Interviewer: The target is a HIT domain-containing protein from Methanobacteriales: MIILAPDQRNLGTCVVALKRDEKELSRLKDEEWADFSQLVKKLESAMRKAFNSTHFNWGCLMNSAYQEDPPCPHLHWHFIPRYKNPVEFNGKIFDDPCFGKSTMYNRDPPIKLSSNFKTEIKKHILKYLKLKSGRDDKST

The starting nanobody, numbered sequentially along its chain, is: QLQLVESGGGLVQAGGSLRLSCTASGSDLYMGWFRQGPGKEREFVAYIWPSDMSQYYADSVKGRFTISRDNAKNTLYLQMNSLKSEDTAVYYCAAASIEGFGKRVWGKGTRVTVSS

Folding the sequences together gives this model.
């Protein structure tokens, strides 16, 4: 499951969530590792084509779940495209003022976009995912 | 403000059925049911993903319980069939917040007691 993040300071930032209930990365099944490997290839390629992303940060960071007692984590990854150069999309310029450093040093306010704008981001990403992915279960 | 209200708990004999309801709105991620039995830790029961309506179940309830959502009523359901004494628990509705993935909003729970 790929979900566009609410904060788009880095254009195309997503959360990748396991659909199955699982709390720990070490308990991921072998077939789920293989699926994740294919997803990484497709998603990175799609972001390079859609937005000219320079590189990508991946993090399995579940800190928010441990603010609750008892904690109830759900396995997911943060996916953060990084940009050496500004990118224009849908009339807005996006940049990465912390390029070359951790995004934790970004002091800018979050960029929360309208539902319509987020839909256009999703459509643009999906265009390049479909060109690469060709769903094999439809053809079998 | 995501708010969750469960209903439909009660006393039922083994082999019986109950349907739990949870009124929820505004979740873009996933919704599900958890339960906590006497002297046990809270455990996963079922999820439903709102984007494609895909469903996932704990092995202990697979084939007996069905999760569903009525989007027109903003209501999550858990149909529990072939109930066993081991299903005795407080059942909680949960939804993931869009603001912080991995952090859940919980209902207050509804008690289900399965008598032998």
């Amino acid at each position: 499951m790929i979900i566009l993040a609410p904060d788009q300071r880095n254009l195309g930032t997503c959360v990748v969530a396991l659909k199955r209930d699982e709390k720990e990365l070490s308990r991921l099944k072998d077939e789920e590792w293989a699926d994740f490997s294919q997803l990484v290839k497709k998603l990175e390629s799609a972001m390079r084509k859609a937005f000219n992303s320079t590189h990508f940060n991946w993090g399995c960071l579940m800190n928010s779940a441990y603010q609750e007692d008892p904690p109830c984590p759900h396995l997911h990854w943060h996916f953060i495209p990084r940009y050496k150069n500004p990118v224009e999309f849908n009339g807005k310029i996006f940049d990465d003022p912390c390029f070359g450093k951790s995004t934790m040093y970004n002091r800018d306010p979050p960029i929360k976009l309208s539902s319509n704008f987020k839909t256009e981001i999703k459509k643009h990403i999906l265009k390049y995912l479909k060109l690469k992915s060709g769903r094999d279960d439809k053809s079998t | 403000q995501l708010q969750l209200v469960e209903s439909g708990g009660g006393l039922v004999q083994a082999g019986g059925s109950l349907r739990l309801s949870c009124t929820a709105s505004g979740s873009d991620l996933y919704m599900g049911w958890f339960r906590q039995g006497p002297g046990k830790e809270r455990e996963f029961v079922a999820y439903i993903w709102p984007s494609d309506m895909s469903q996932y179940y704990a092995d202990s309830v697979k084939g007996r319980f069905t999760i569903s959502r009525d989007n027109a009523k903003n209501t999550l359901y858990l149909q529990m069939n072939s109930l066993k004494s081991e299903d005795t628990a407080v059942y909680y509705c949960a939804a993931a917040s869009i603001e912080g993935f991995g952090k859940r909003v919980w209902g207050k729970g509804t008690r289900v007691t399965v008598s032998s």

All structures and binding outcomes here are computed, not measured.

What would you expect from Y47V+G102S in the binder?

Designer: Stronger predicted binding, so this becomes the running best. Valine gives up tyrosine's contacts with target D21 and H74, and S102 finds no stable partner. Binder E99 also moves its salt bridge from target K112 to K118. These contacts don't readily explain the gain.

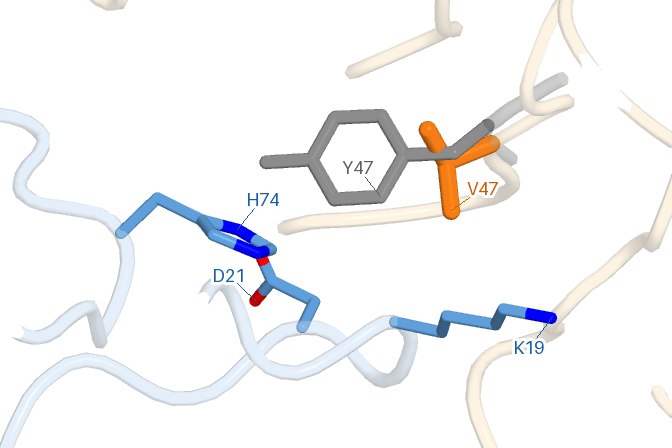
Y47V beside target K19, D21 and H74, with the old side chain gray, the new one orange and target residues blue. Only one of the repeated predictions is pictured each time, with dashes for its possible hydrogen bonds; the discussion ignores those that don't recur across predictions.

Interviewer: Does W49D+E99W raise, lower or preserve binding?

Designer: It lowers predicted binding sharply, leaving no reliable placement for the binder. W49 lies against target M1 and K19, a surface aspartate probably cannot cover. Replacing E99 also removes the charge that pairs with target K118 and K122.

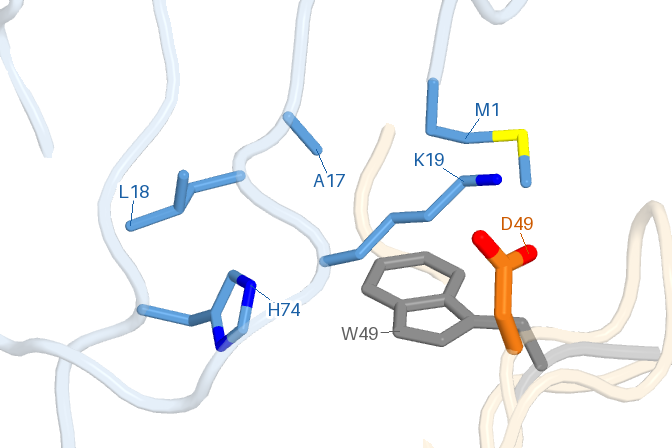
W49D overlaid on the earlier pose, near target M1, A17 and K19.

Interviewer: Does the nanobody bind better with D52F+Y56D?

Designer: No, it is predicted to bind far worse, with no convincing complex. D52 forms a salt bridge with target K19, while Y56 rests against target K19 and R20, so both swaps disturb the same lysine's surroundings.

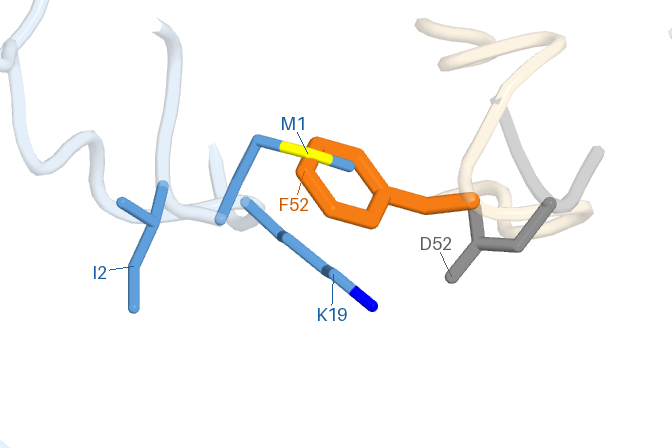
D52F overlaid on the earlier pose, near target M1, I2 and K19.

Interviewer: Does W49R+F101L reduce affinity?

Designer: Yes, predicted affinity falls steeply, and the docking becomes uncertain. Arginine would bring positive charge beside target K19. Leucine removes the ring nestled among target I3, A17, H74 and H76. Either could be responsible.

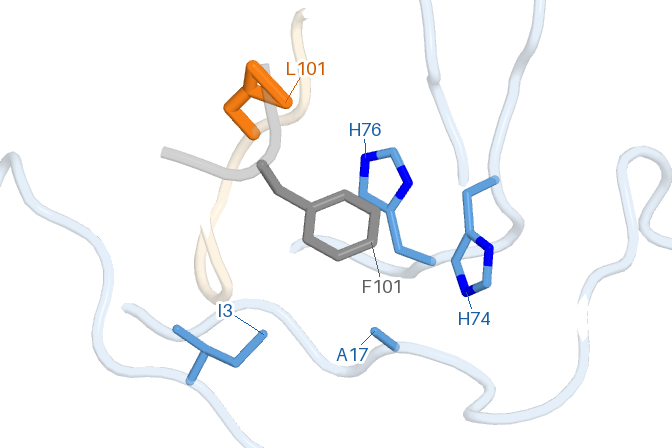
F101L overlaid on the earlier pose, among target I3, A17, H74 and H76.

Interviewer: Is Y56G+R104N predicted to strengthen or weaken binding?

Designer: It is predicted to weaken it greatly, with no dependable binding mode. Glycine removes the side chain covering target K19 and R20. Asparagine lacks the charge and reach of R104, which pairs with target D21 and hydrogen bonds to the target's C72 backbone.

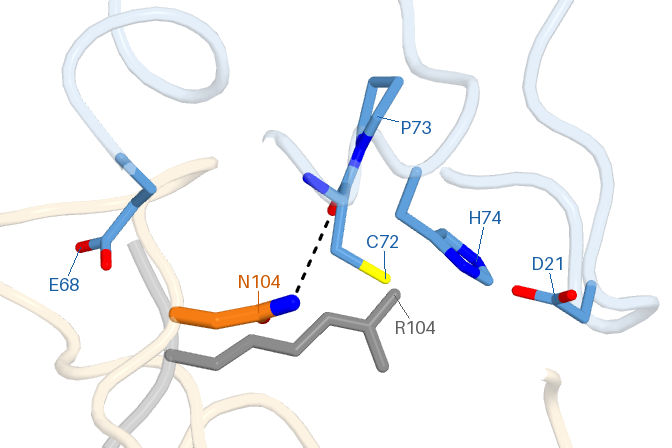
R104N beside target D21, C72 and H74.

Interviewer: Suppose D52A+Y56F were present. Would this be a poorer binder?

Designer: Yes, a much poorer one in the prediction, with no settled orientation. Phenylalanine keeps the ring at 56, while alanine cannot form a salt bridge with target K19. That makes the lost charge my suspect, though the missing hydroxyl could matter too.

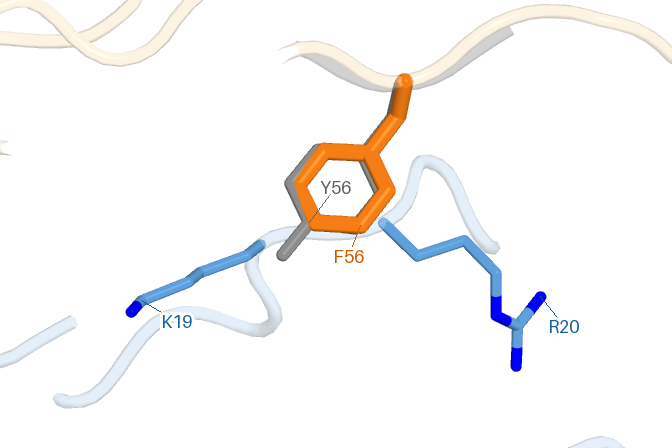
Y56F beside target K19 and R20.

Interviewer: What would you expect from I98V+K103R?

Designer: Roughly unchanged predicted binding, so the running best stays. Both swaps preserve the side chain's character. Position 98 loosens its contact with target I3, and 103 with target E68, apparently at little cost.

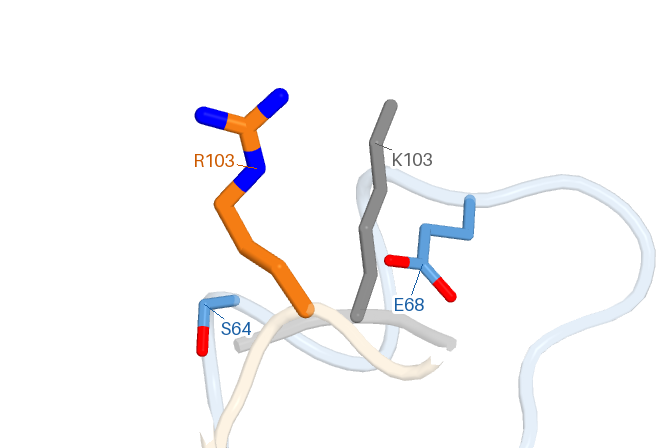
K103R beside target S64 and E68.

Interviewer: Does S54E+E99L raise, lower or preserve binding?

Designer: It lowers predicted binding greatly, and no clear complex emerges. S54 only grazes target K19, where an acid looks reasonable. Leucine forfeits E99's salt bridges to target K118 and K122, which may be the cost, but neither swap is isolated.

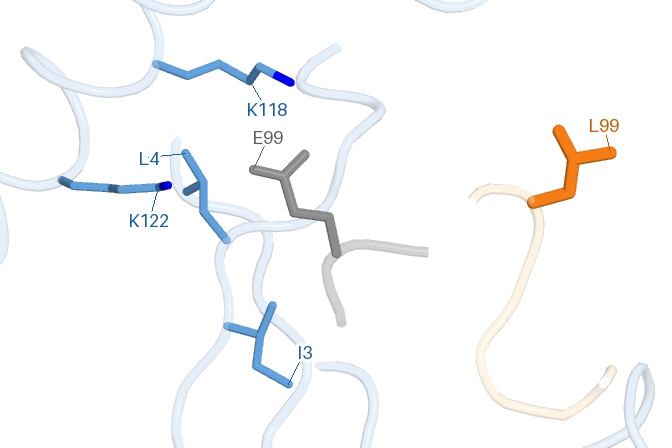
E99L overlaid on the earlier pose, near target I3, K118 and K122.

Interviewer: Is binding better with W49D+S54H?

Designer: No, it is computed to be far worse, with the binder's position unresolved. Aspartate again removes the broad ring against target M1 and K19, and histidine at 54 doesn't rescue it.

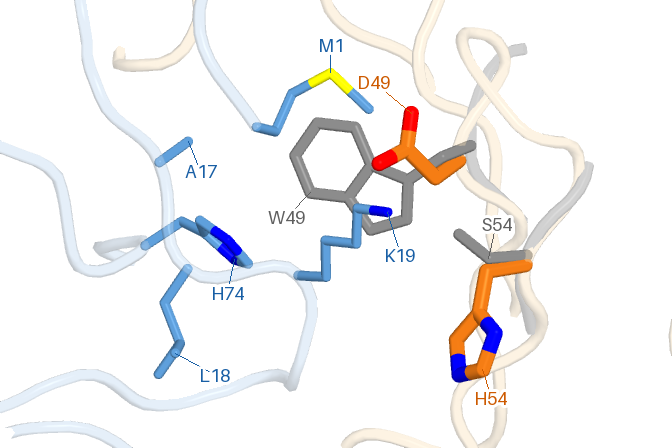
W49D+S54H overlaid on the earlier pose, near target M1, A17 and K19.

Interviewer: Does K103L+R104Y reduce affinity?

Designer: Yes, predicted affinity drops a long way. K103 leans on target E68 and R104 pairs with target D21, so two positive charges disappear near acidic residues. Without a trustworthy structure, I can't say what the replacements do.

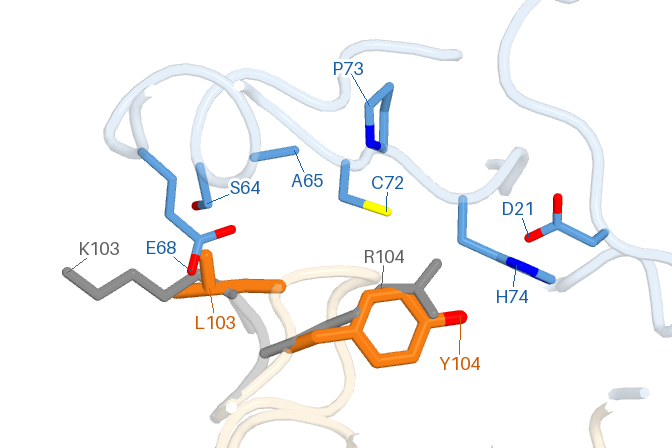
K103L+R104Y overlaid on the earlier pose, near target D21, E68 and C72.

Interviewer: Should D52S+F101L strengthen or weaken binding?

Designer: It is predicted to weaken it severely, without a credible docking. Serine loses the charge facing target K19, and leucine probably fills the patch around target I3, A17, H74 and H76 less well than phenylalanine.

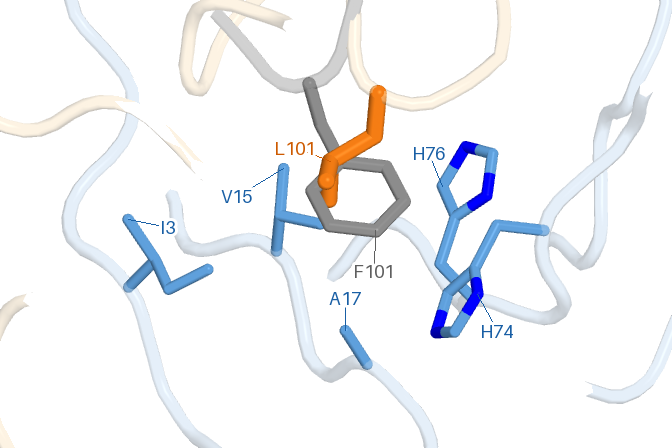
F101L among target I3, V15, A17, H74 and H76.

Interviewer: With E99W+R104M, would it become a poorer binder?

Designer: Yes, far poorer by prediction, and its placement is uncertain. Both replacements are neutral, ruling out the salt bridges to target K118, K122 and D21, and they seem to offer nothing in exchange.

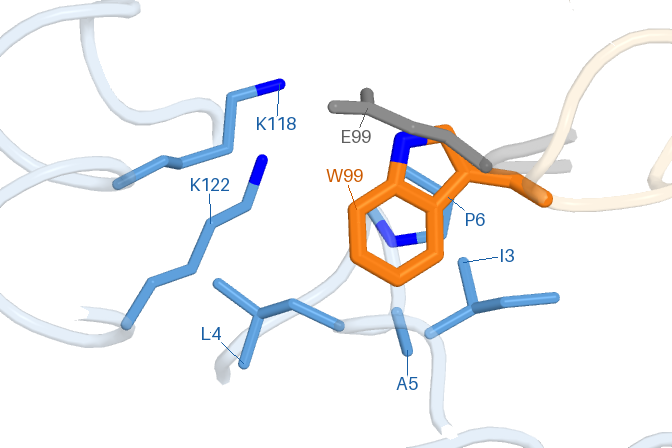
E99W overlaid on the earlier pose, near target P6, K118 and K122.

Interviewer: What would you expect from V47N+S54D?

Designer: Stronger predicted binding, and both swaps join the running best. The old residues merely brush target K19. Now N47 hydrogen bonds to its backbone and D54 forms a salt bridge with its side chain. Holding both parts of the lysine plausibly explains the gain.

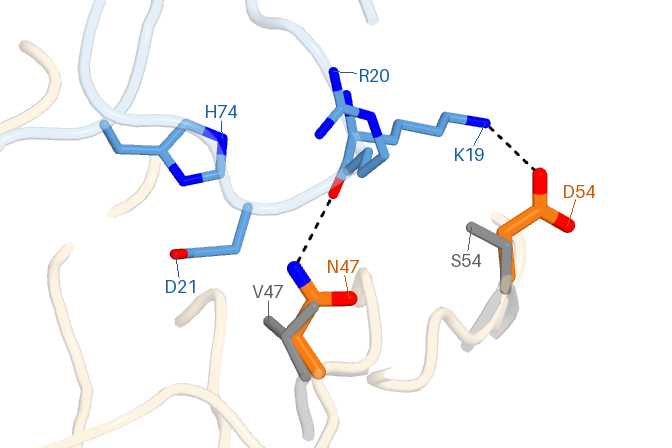
V47N+S54D beside target K19, R20 and D21.

Interviewer: Does N47D+F101S raise, lower or preserve binding?

Designer: It lowers predicted binding drastically, leaving no reliable complex. Aspartate lacks asparagine's hydrogen bond donor, which may break the link to the target's K19 backbone. Serine removes the ring covering target I3, V15, A17, H74 and H76.

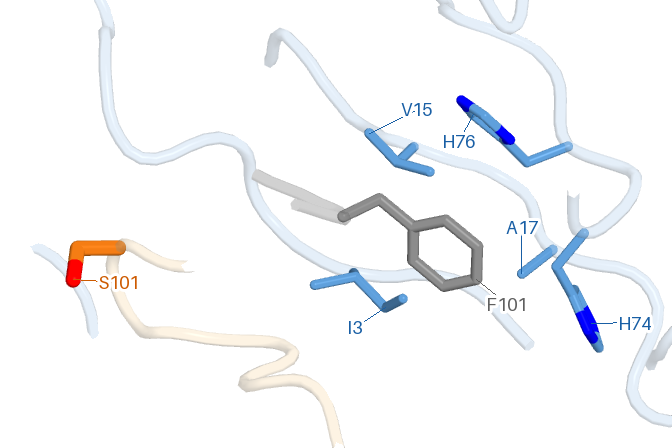
F101S overlaid on the earlier pose, among target I3, V15, A17, H74 and H76.

Interviewer: Does it bind better with S102F+R104Y?

Designer: Yes, far better in the prediction, making this the running best. Position 102, previously without a steady partner, now puts a ring against target I3, V15, A17, H74 and H76, while binder F101 shifts to target H78. Y104 gives up arginine's salt bridge to target D21, but rests on target C72 and hydrogen bonds to H74. Binder L29, Y30 and I98 gain contacts too. R104Y fares badly alongside K103L, so its value may depend on this rearranged loop.

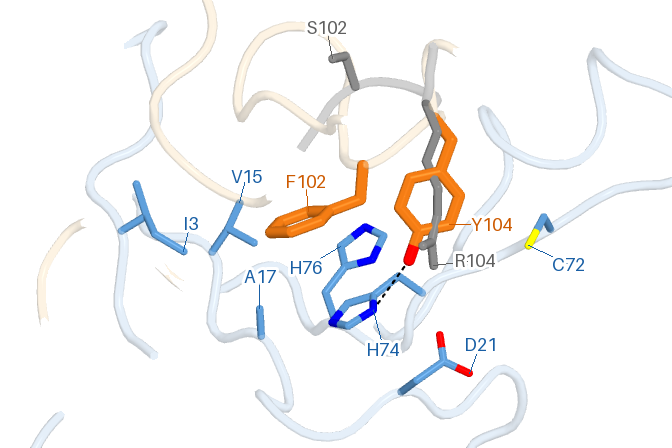
S102F+R104Y among target I3, V15, A17, C72, H74 and H76.

Interviewer: Does W49Q+F101S reduce affinity?

Designer: Yes, predicted affinity falls heavily. Glutamine keeps the contacts with target K19 but loses those with M1 and A17. S101 trades packing against target H78 for a hydrogen bond to target S64, and binder F102 loses target I3. The new polar contacts apparently can't replace the lost packing.

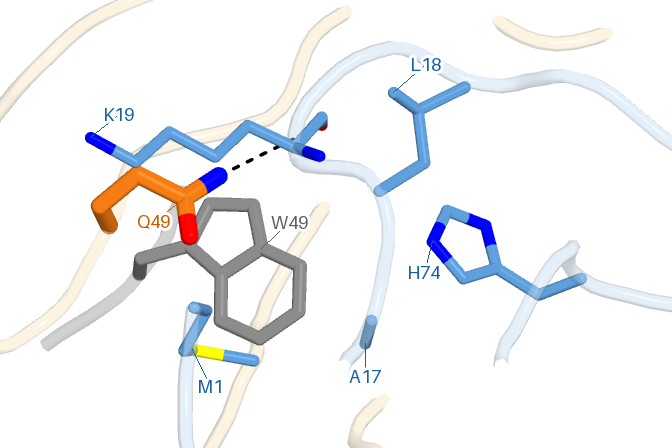
W49Q beside target M1, A17 and K19.

Interviewer: Is I98M+Y104A predicted to strengthen or weaken binding?

Designer: It is predicted to weaken it greatly. Methionine touches only target I3, where isoleucine also reaches P6 and V15. Alanine loses the contacts with target C72 and H74, and binder K103 lets go of target S64 and Q67, suggesting a wider loosening of the loop.

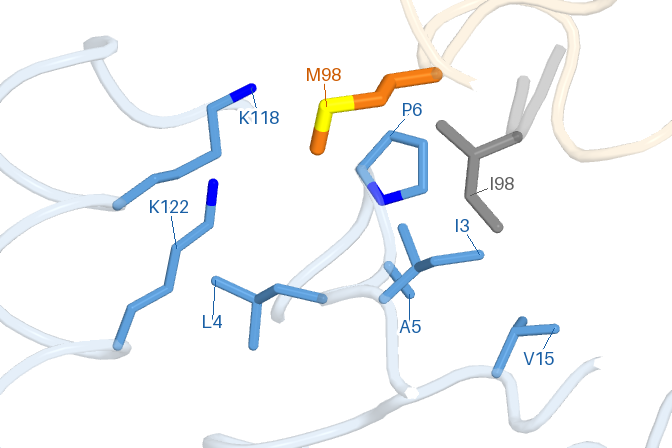
I98M beside target I3, P6 and V15.

Interviewer: Suppose it carried Y56Q+Y104V. Would it be poorer?

Designer: Yes, predicted binding is poorer, though the drop is smaller. Glutamine still lies against target K19 and R20, and valine against target C72. However, the hydrogen bond to target H74 disappears, as does binder W106's to target E68. The retained packing may soften the loss.

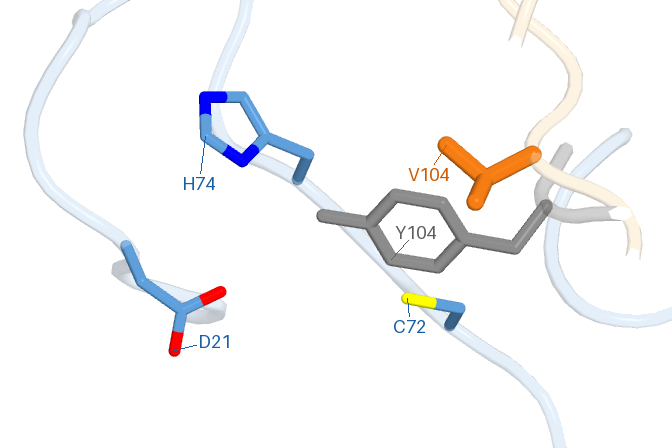
Y104V beside target D21, C72 and H74.

Interviewer: Which design comes out best overall?

Designer: The one carrying Y47N+S54D+G102F+R104Y relative to the start, with far stronger predicted binding and a confidently modelled interface: QLQLVESGGGLVQAGGSLRLSCTASGSDLYMGWFRQGPGKEREFVANIWPSDMDQYYADSVKGRFTISRDNAKNTLYLQMNSLKSEDTAVYYCAAASIEGFFKYVWGKGTRVTVSS

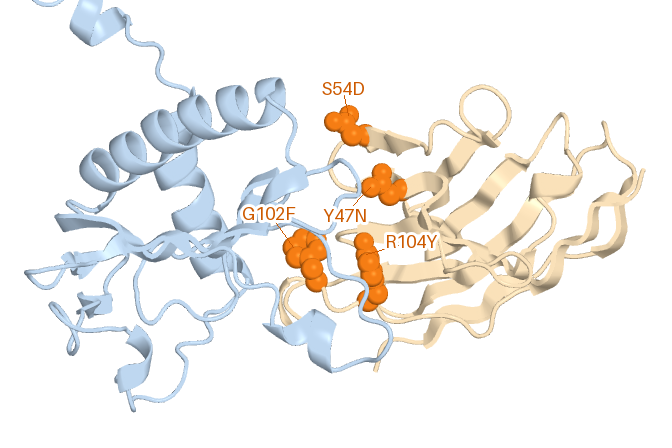
The final complex, with the target pale blue, the binder pale orange and side chains that differ from the start as orange spheres.

Interviewer: What does this target want from a binder?

Designer: The predictions favor surrounding target K19 with acids at binder positions 52 and 54, an amide at 47 for its backbone, and the aromatic rings of W49 and Y56. On the target's strand surface, they favor binder F102 against I3, V15, A17, H74 and H76, supported by the binder's branched I98 and aromatic F101. Binder Y104 and W106 combine packing against target C72 with hydrogen bonds to target H74 and E68.

They disfavor variants that shrink these rings or neutralize D52, while salt bridges to target D21 and K118 appear expendable when packing improves. Because the swaps come in pairs, each single-position preference remains an inference.